# Tuning a helical minibinder against a DUF4258 protein

The starting design was an 80-residue minibinder that laid two helices against a DUF4258 domain-containing protein from a Candidatus Woesearchaeota archaeon. All structures here were computed rather than measured, as was every verdict on whether binding rose, fell or stayed level.

Target sequence: MSEHIARTYVSAYRGRLYPTKAAVRELLDLGLRLEDCVRILEDGYAPRKRKKGTVERWLDRGKKTYNVVAARSCDALGEGIWLVIHVGCFTRHRLRLRRKHGEER

Starting binder: MSKFLIELIKIYKDAKEVRKEIDKKMDEETRKFYKSGLTKENYAKFKRKFDKLLSARKTIEHWMDIIWQDIQEEIEKELQ

Structure prediction before any mutation:
Amino acid sequence: MSEHIARTYVSAYRGRLYPTKAAVRELLDLGLRLEDCVRILEDGYAPRKRKKGTVERWLDRGKKTYNVVAARSCDALGEGIWLVIHVGCFTRHRLRLRRKHGEER
Amino acid sequence: MSKFLIELIKIYKDAKEVRKEIDKKMDEETRKFYKSGLTKENYAKFKRKFDKLLSARKTIEHWMDIIWQDIQEEIEKELQ
């Protein structure tokens, strides 16, 4: 008896999501799953523009920001593979509350 | 063979390679423990590292199962 395993799909990009070898290592180091990348890609914000076929999204959680970079790998017949090429996490500083001059960032 | 299927196979092979790396690290940690004097403290340190690697290995196997399923489905499409 074989069981169907649910795919990791990013509907906003109309594609299946898979990790590169480097991203696999990064995900494992961070204790994240590919589904976390889907959430970041769909709910996150773009910190900067990227070249056509590449997306970068950041998602804030508490004091941390998670980021994902994904690229389109294959475009045959309107179906594509999106490869996660980088996954990262960094701690944000609360600089706004500690500015001496009261200026914005 | 379609480009989509070729890419899926490549992704599967890459995940398999990472699993091999995890297996090597698990072996390395086991050897380090046996050389360390076999104290309760050294066992606790070993167990923490080993359990993290084992958890990572299970995660990789899950991803490989998903990719393998996608490969099989793509092959079935091409046979129809």

The binder's first helix rested against the target's strand residues R16, Y18, I81 and L83, then ran past K21, V24 and R25 on a target helix. Its second helix covered the target's V24 and L28 and reached H4, I5, R7 and R16. Each new design was compared with its parent, the best design up to that point.

## 1. Q to S at position 69

On the binder's second helix, Q69 lay against the target's H4 and I5, hydrogen bonding to H4 and to the backbone of I5. The takeaway for serine was that predicted binding deteriorated.

S69 held no lasting contact, and the binder's I66 also lost target I5. Serine was probably too short to replace glutamine's bonds in this parent.

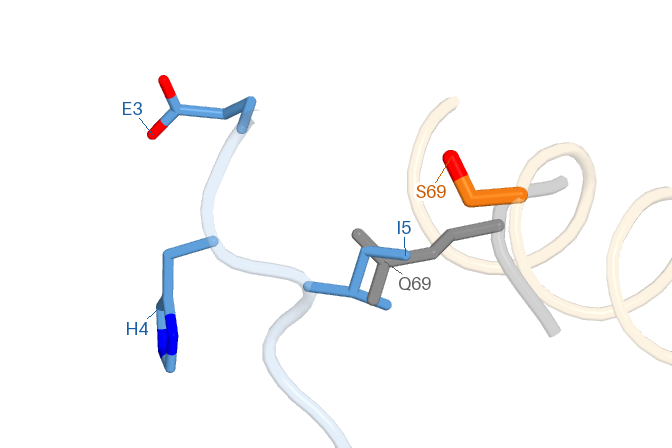
Q to S at position 69 near target E3, H4 and I5, with the old side chain gray, the new one orange and target residues blue. Only one of the repeated predictions is pictured each time, with dashes for its possible hydrogen bonds; the discussion ignores those that don't recur across predictions.

## 2. E to D at position 7

E7, on the first helix, hydrogen bonded to the target's S73 and leaned on its I81. In the model, aspartate made the binder bind worse.

D7 only grazed those residues, and the binder's Q69 lost target H4. Being one carbon shorter, aspartate likely kept the charge while giving up useful reach.

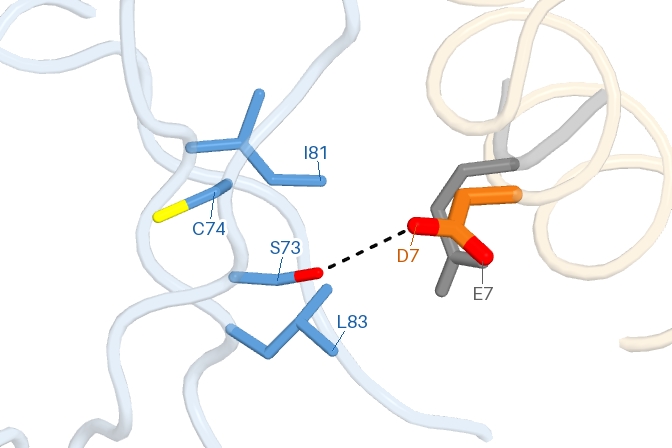
E to D at position 7, with target S73, C74, I81 and L83.

## 3. E to D at positions 7 and 73

This design shortened both the binder's E7, beside target S73 and I81, and its E73, which formed a salt bridge with target R7. With both substitutions, binding was expected to be far poorer.

D7 again made only glancing contact, and D73 had no stable partner. Since the drop exceeded that for D7 alone, losing the salt bridge probably added to the cost.

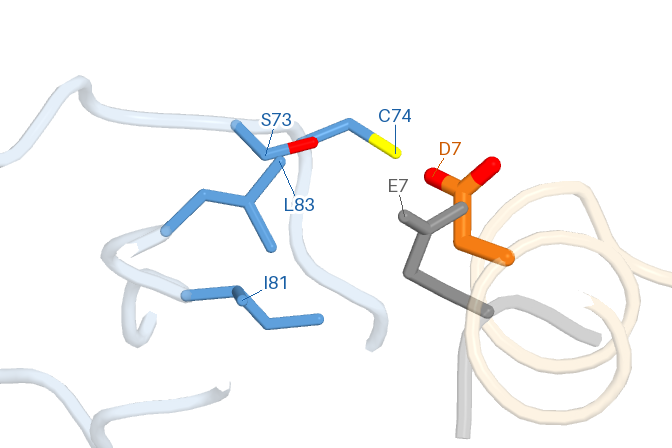
E to D at position 7, with target S73, C74, I81 and L83.

## 4. H to W at position 62

H62, on the second helix, just brushed the target's I5. Tryptophan amounted to a large downgrade in predicted binding.

The model could not place this binder reliably. The larger ring may have been hard to accommodate, though no contacts were available to show it.

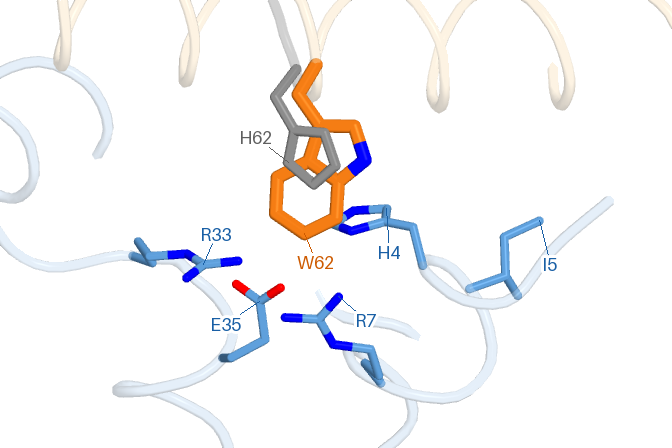
H to W at position 62, with target H4, I5, R7, R33 and E35.

## 5. E to L at position 7

Here a hydrophobic side chain replaced the binder's E7, with its hydrogen bond to target S73 and its contact with I81. The takeaway was that predicted binding improved, and this design became the parent.

L7 settled against the target's L83, and the binder's F4 gained target Y18, although a few other nonpolar contacts were lost. Leucine plausibly suited the greasy strand surface better than either acid.

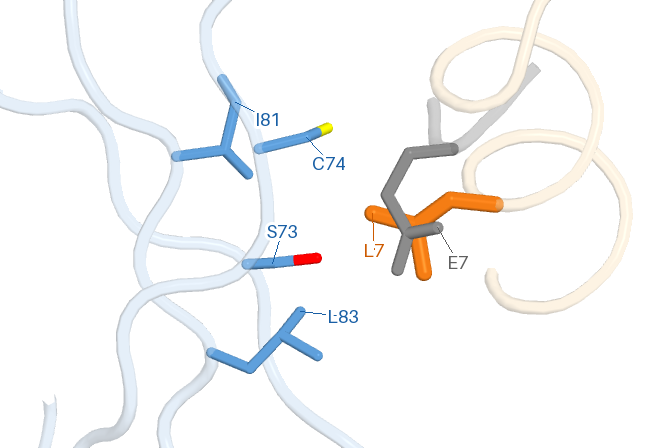
E to L at position 7, with target S73, C74, I81 and L83.

## 6. F to Y at position 4 and D to Y at position 70

The binder's F4 touched target Y18, C74, A76 and I81. Its D70 formed a salt bridge with target R16 and a hydrogen bond with Y18. The two tyrosines made modelled binding much worse.

No dependable binding arrangement emerged. Replacing a small acid with a bulky neutral ring was a plausible cause, but neither substitution was tested alone.

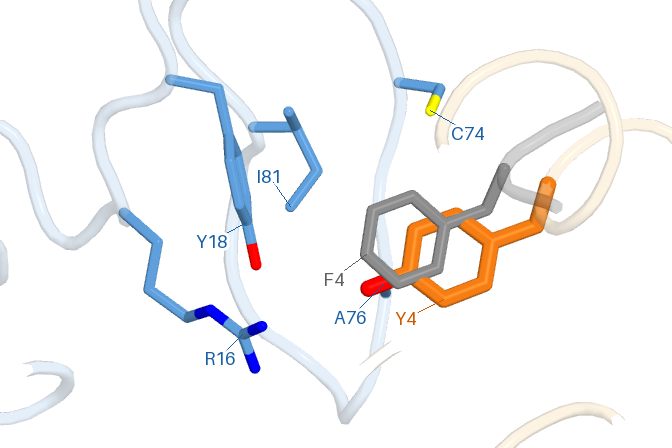
F to Y at position 4, laid onto the earlier design's pose, with target R16, Y18, C74, A76 and I81.

## 7. L to P at position 7 and D to G at position 14

On the first helix, L7 touched the target's L83 and D14 lay against its K21. With proline and glycine in their places, binding was predicted to be far poorer.

P7 skimmed target S73 and C74, while G14 hardly reached K21. Proline interrupts a helix's backbone hydrogen bonds and glycine loosens it, so either could have compounded the lost contacts.

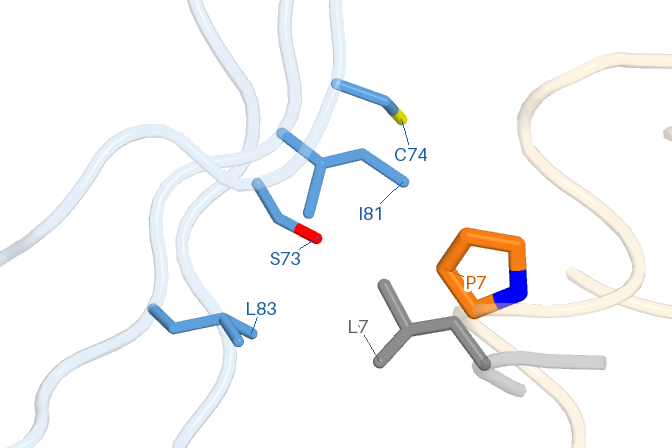
L to P at position 7, with target S73, C74, I81 and L83.

## 8. I to L at position 11 and D to Y at position 70

The binder's I11 and D70 both met the target's Y18, and D70 also paired with target R16. This combination was a severe downgrade to computed binding.

The binder's placement was again uncertain. Sharing Y70 with design 6 cast suspicion on that residue, though leucine's different branching could also have mattered.

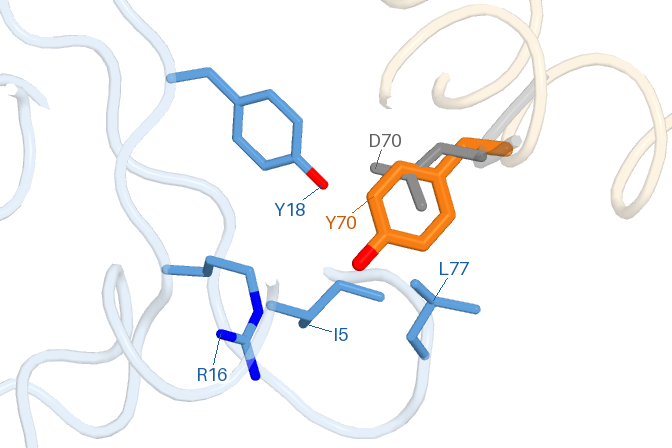
D to Y at position 70, with target I5, R16, Y18 and L77.

## 9. V to P at position 18

V18, in the middle of the first helix, rested on the target's V24. The takeaway for proline was that predicted binding deteriorated sharply.

The model found no convincing complex. Proline probably distorted the stretch of helix facing the target's K21, V24 and R25.

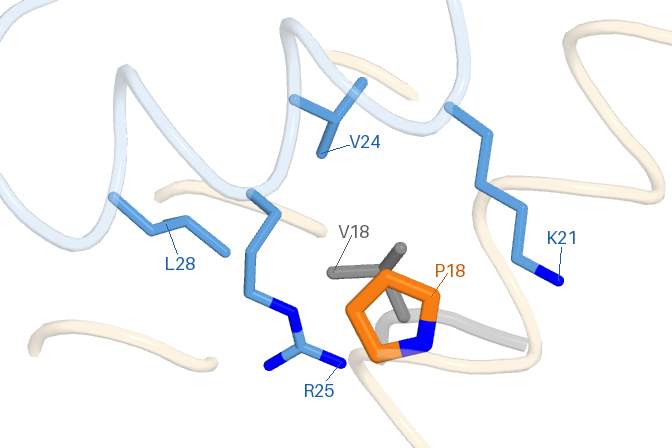
V to P at position 18, with target K21, V24, R25 and L28.

## 10. K to A at position 3 and A to N at position 56

The binder's K3 had no persistent target contact, while A56, on the second helix, touched the target's L28. Together the substitutions made the binder bind better in the model, and both were carried forward.

A3 stayed clear of the target and N56 kept L28. The binder's K52 gained a hydrogen bond to that leucine's backbone, which may have helped, but the benefit could not be assigned to either substitution.

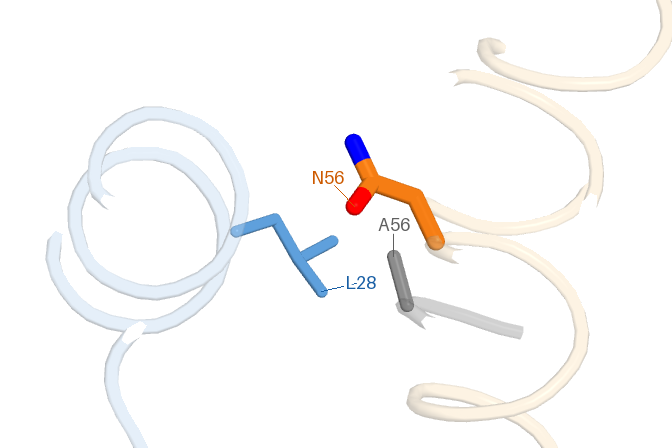
A to N at position 56, with target L28.

## 11. I to M at position 11 and N to V at position 56

The binder's I11 sat against target Y18, and its N56 against target L28. With both replaced, binding was expected to be much poorer.

No trustworthy arrangement was found. Methionine is more flexible than isoleucine, and valine's branch crowds a helical backbone, so either might have spoiled the fit.

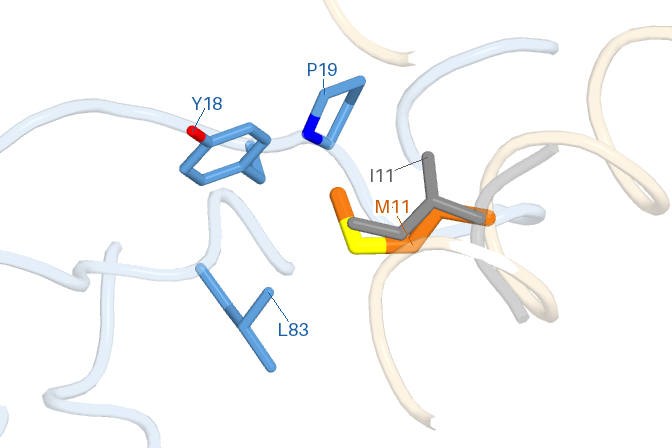
I to M at position 11, with target Y18, P19 and L83.

## 12. F to K at position 4 and Q to S at position 69

In this parent, F4 touched the target's R16, Y18, L77 and I81, while Q69 no longer held a steady contact. The pair was roughly neutral for predicted binding and was not kept.

K4 retained only target I81, but the binder's L7 and L8 also picked up I81, and its I67 reached target Y18. Unlike in design 1, serine had no stable bonds to remove, which may explain why it was tolerated.

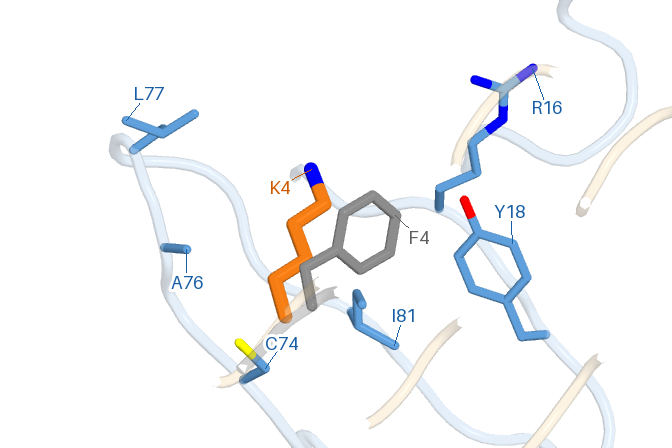
F to K at position 4, with target R16, Y18, C74, A76, L77 and I81.

## 13. F to K at position 4

This time only the binder's F4 changed, removing the ring beside target R16, Y18, L77 and I81. The takeaway was that predicted binding held about steady, so the parent stayed.

K4 lay against target E79 and I81, while the binder's L7 gained I81 and its I67 gained Y18. Lysine's long hydrocarbon stem and these neighboring contacts may have compensated for the ring.

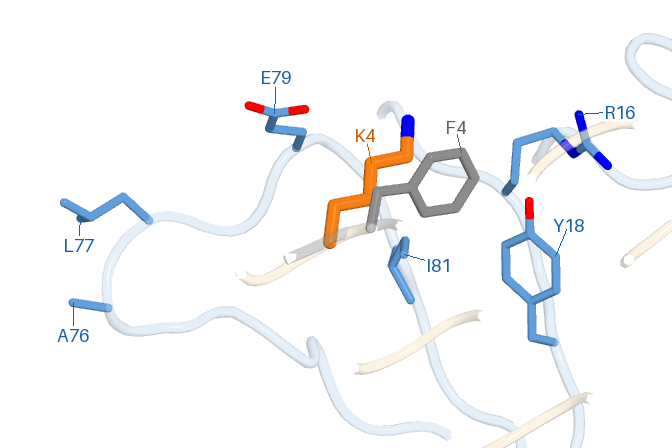
F to K at position 4, with target R16, Y18, A76, L77, E79 and I81.

## 14. E to D at position 17 and W to L at position 63

The binder's E17 formed a salt bridge with target K21. Its W63, on the second helix, spread across target V24, L27, L28 and R33. The substitutions made modelled binding better, and this design became the parent.

D17 kept the salt bridge, and L63 nestled against target P19, V24 and L34. The binder's H62 now touched target R33 and hydrogen bonded to E35. Leucine may have let the helix seat more closely, though its effect was not separated from that of D17.

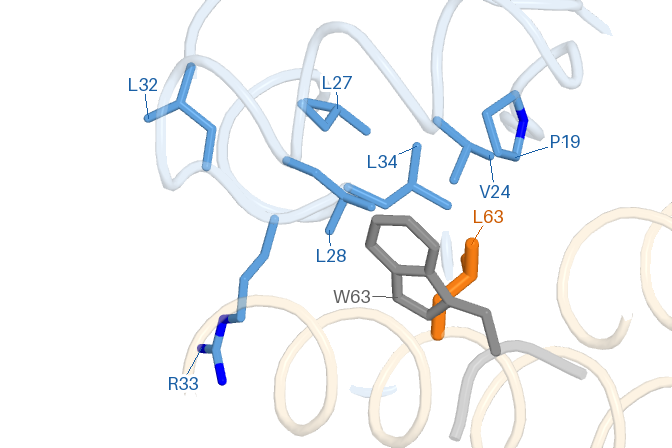
W to L at position 63, with target P19, V24, L27, L28, L32, R33 and L34.

## 15. F to K at position 4 and E to D at position 28

The binder's F4 touched target R16, Y18 and I81, whereas its E28 had no regular partner. With both changed, binding was predicted to be comparable, and neither substitution was kept.

D28 remained out of contact. K4 again met target E79 and I81, and the binder's L7 gained I81, suggesting the same compensation as before.

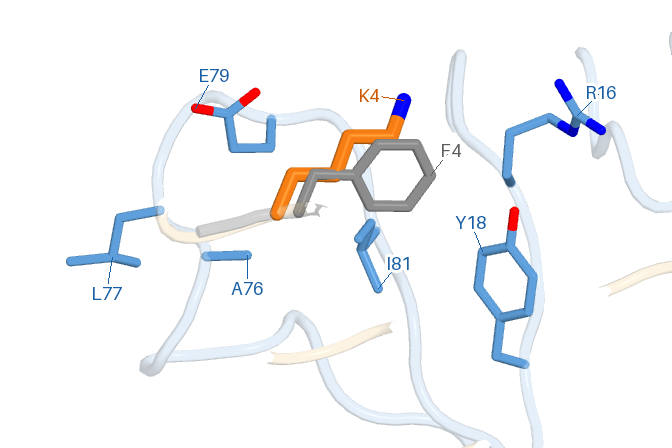
F to K at position 4, with target R16, Y18, A76, L77, E79 and I81.

## 16. F to Y at position 50 and L to W at position 63

The binder's F50 made no consistent target contact, and its L63 sat among target P19, V24 and L34. The pair was a downgrade to predicted binding.

Y50 stayed off the interface. W63 returned to target V24, L27, L28 and R33, and the binder's H62 lost target R33 and E35. This reversal suggested that tryptophan's bulk kept H62 from its partners, although Y50 could have contributed.

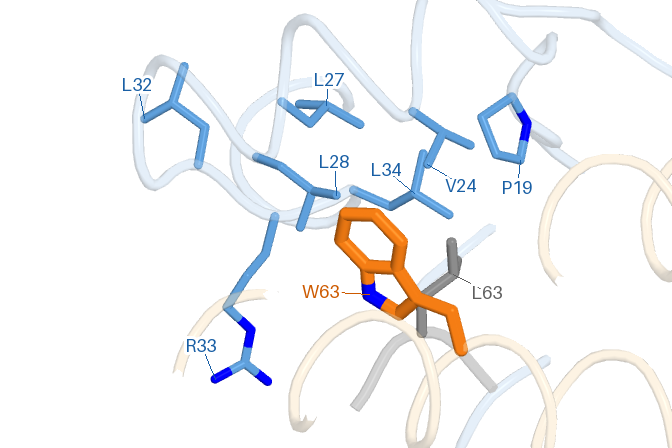
L to W at position 63, with target P19, V24, L27, L28, L32, R33 and L34.

## 17. E to M at position 21 and L to T at position 63

The binder's E21 formed a salt bridge with target R25, while its L63 covered target P19, V24 and L34. The takeaway was that predicted binding deteriorated greatly.

M21 found no steady partner, T63 only grazed target P19, and the binder's K52 lost its bond to target L28. Removing a charge pair and leaving a hydrophobic patch underfilled could both have hurt.

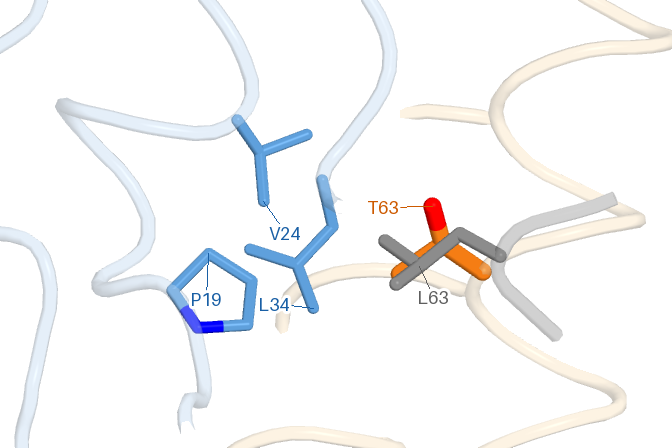
L to T at position 63, with target P19, V24 and L34.

## What the target wanted

Design 14 was the best overall, with a confidently modelled interface and far better predicted binding than the start. It carried K to A at position 3, E to L at 7, E to D at 17, A to N at 56 and W to L at 63.

Final binder: MSAFLILLIKIYKDAKDVRKEIDKKMDEETRKFYKSGLTKENYAKFKRKFDKLLSNRKTIEHLMDIIWQDIQEEIEKELQ

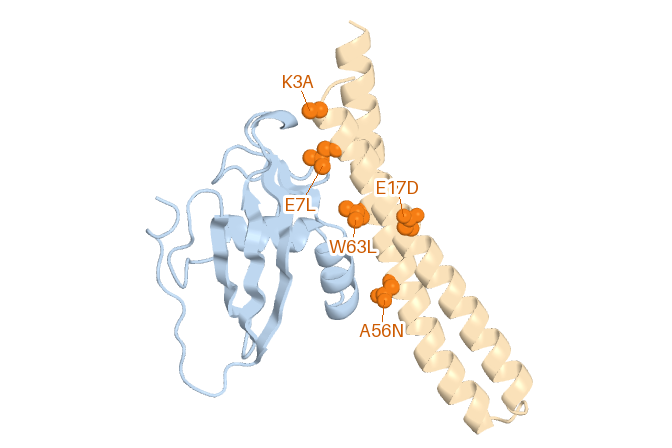
The whole final complex, with the target pale blue, the binder pale orange and side chains that differ from the start as orange spheres.

The predictions favored nonpolar side chains on the target's hydrophobic surfaces: the binder's L8 and I11 on target Y18, V18 on target V24, and L63 among target P19, V24 and L34. Designs with leucine at 63 beat those with tryptophan or threonine, always alongside a second change. Leucine was also preferred at 7, though it held no steady contact in the final model. Position 4 accepted phenylalanine or lysine.

Polar partners completed the modelled interface. The binder's acids at 17, 21 and 70 paired with the target's K21, R25 and R16, respectively. Its H62 bonded to target E35, and its K52, N56 and T59 gathered around target L28.

The predictions argued against proline in the first helix, aspartate at 7 and tryptophan at 62. Less directly, since these changes came in pairs, they discouraged replacing I11, shortening E73, or giving up the acids at 21 and 70.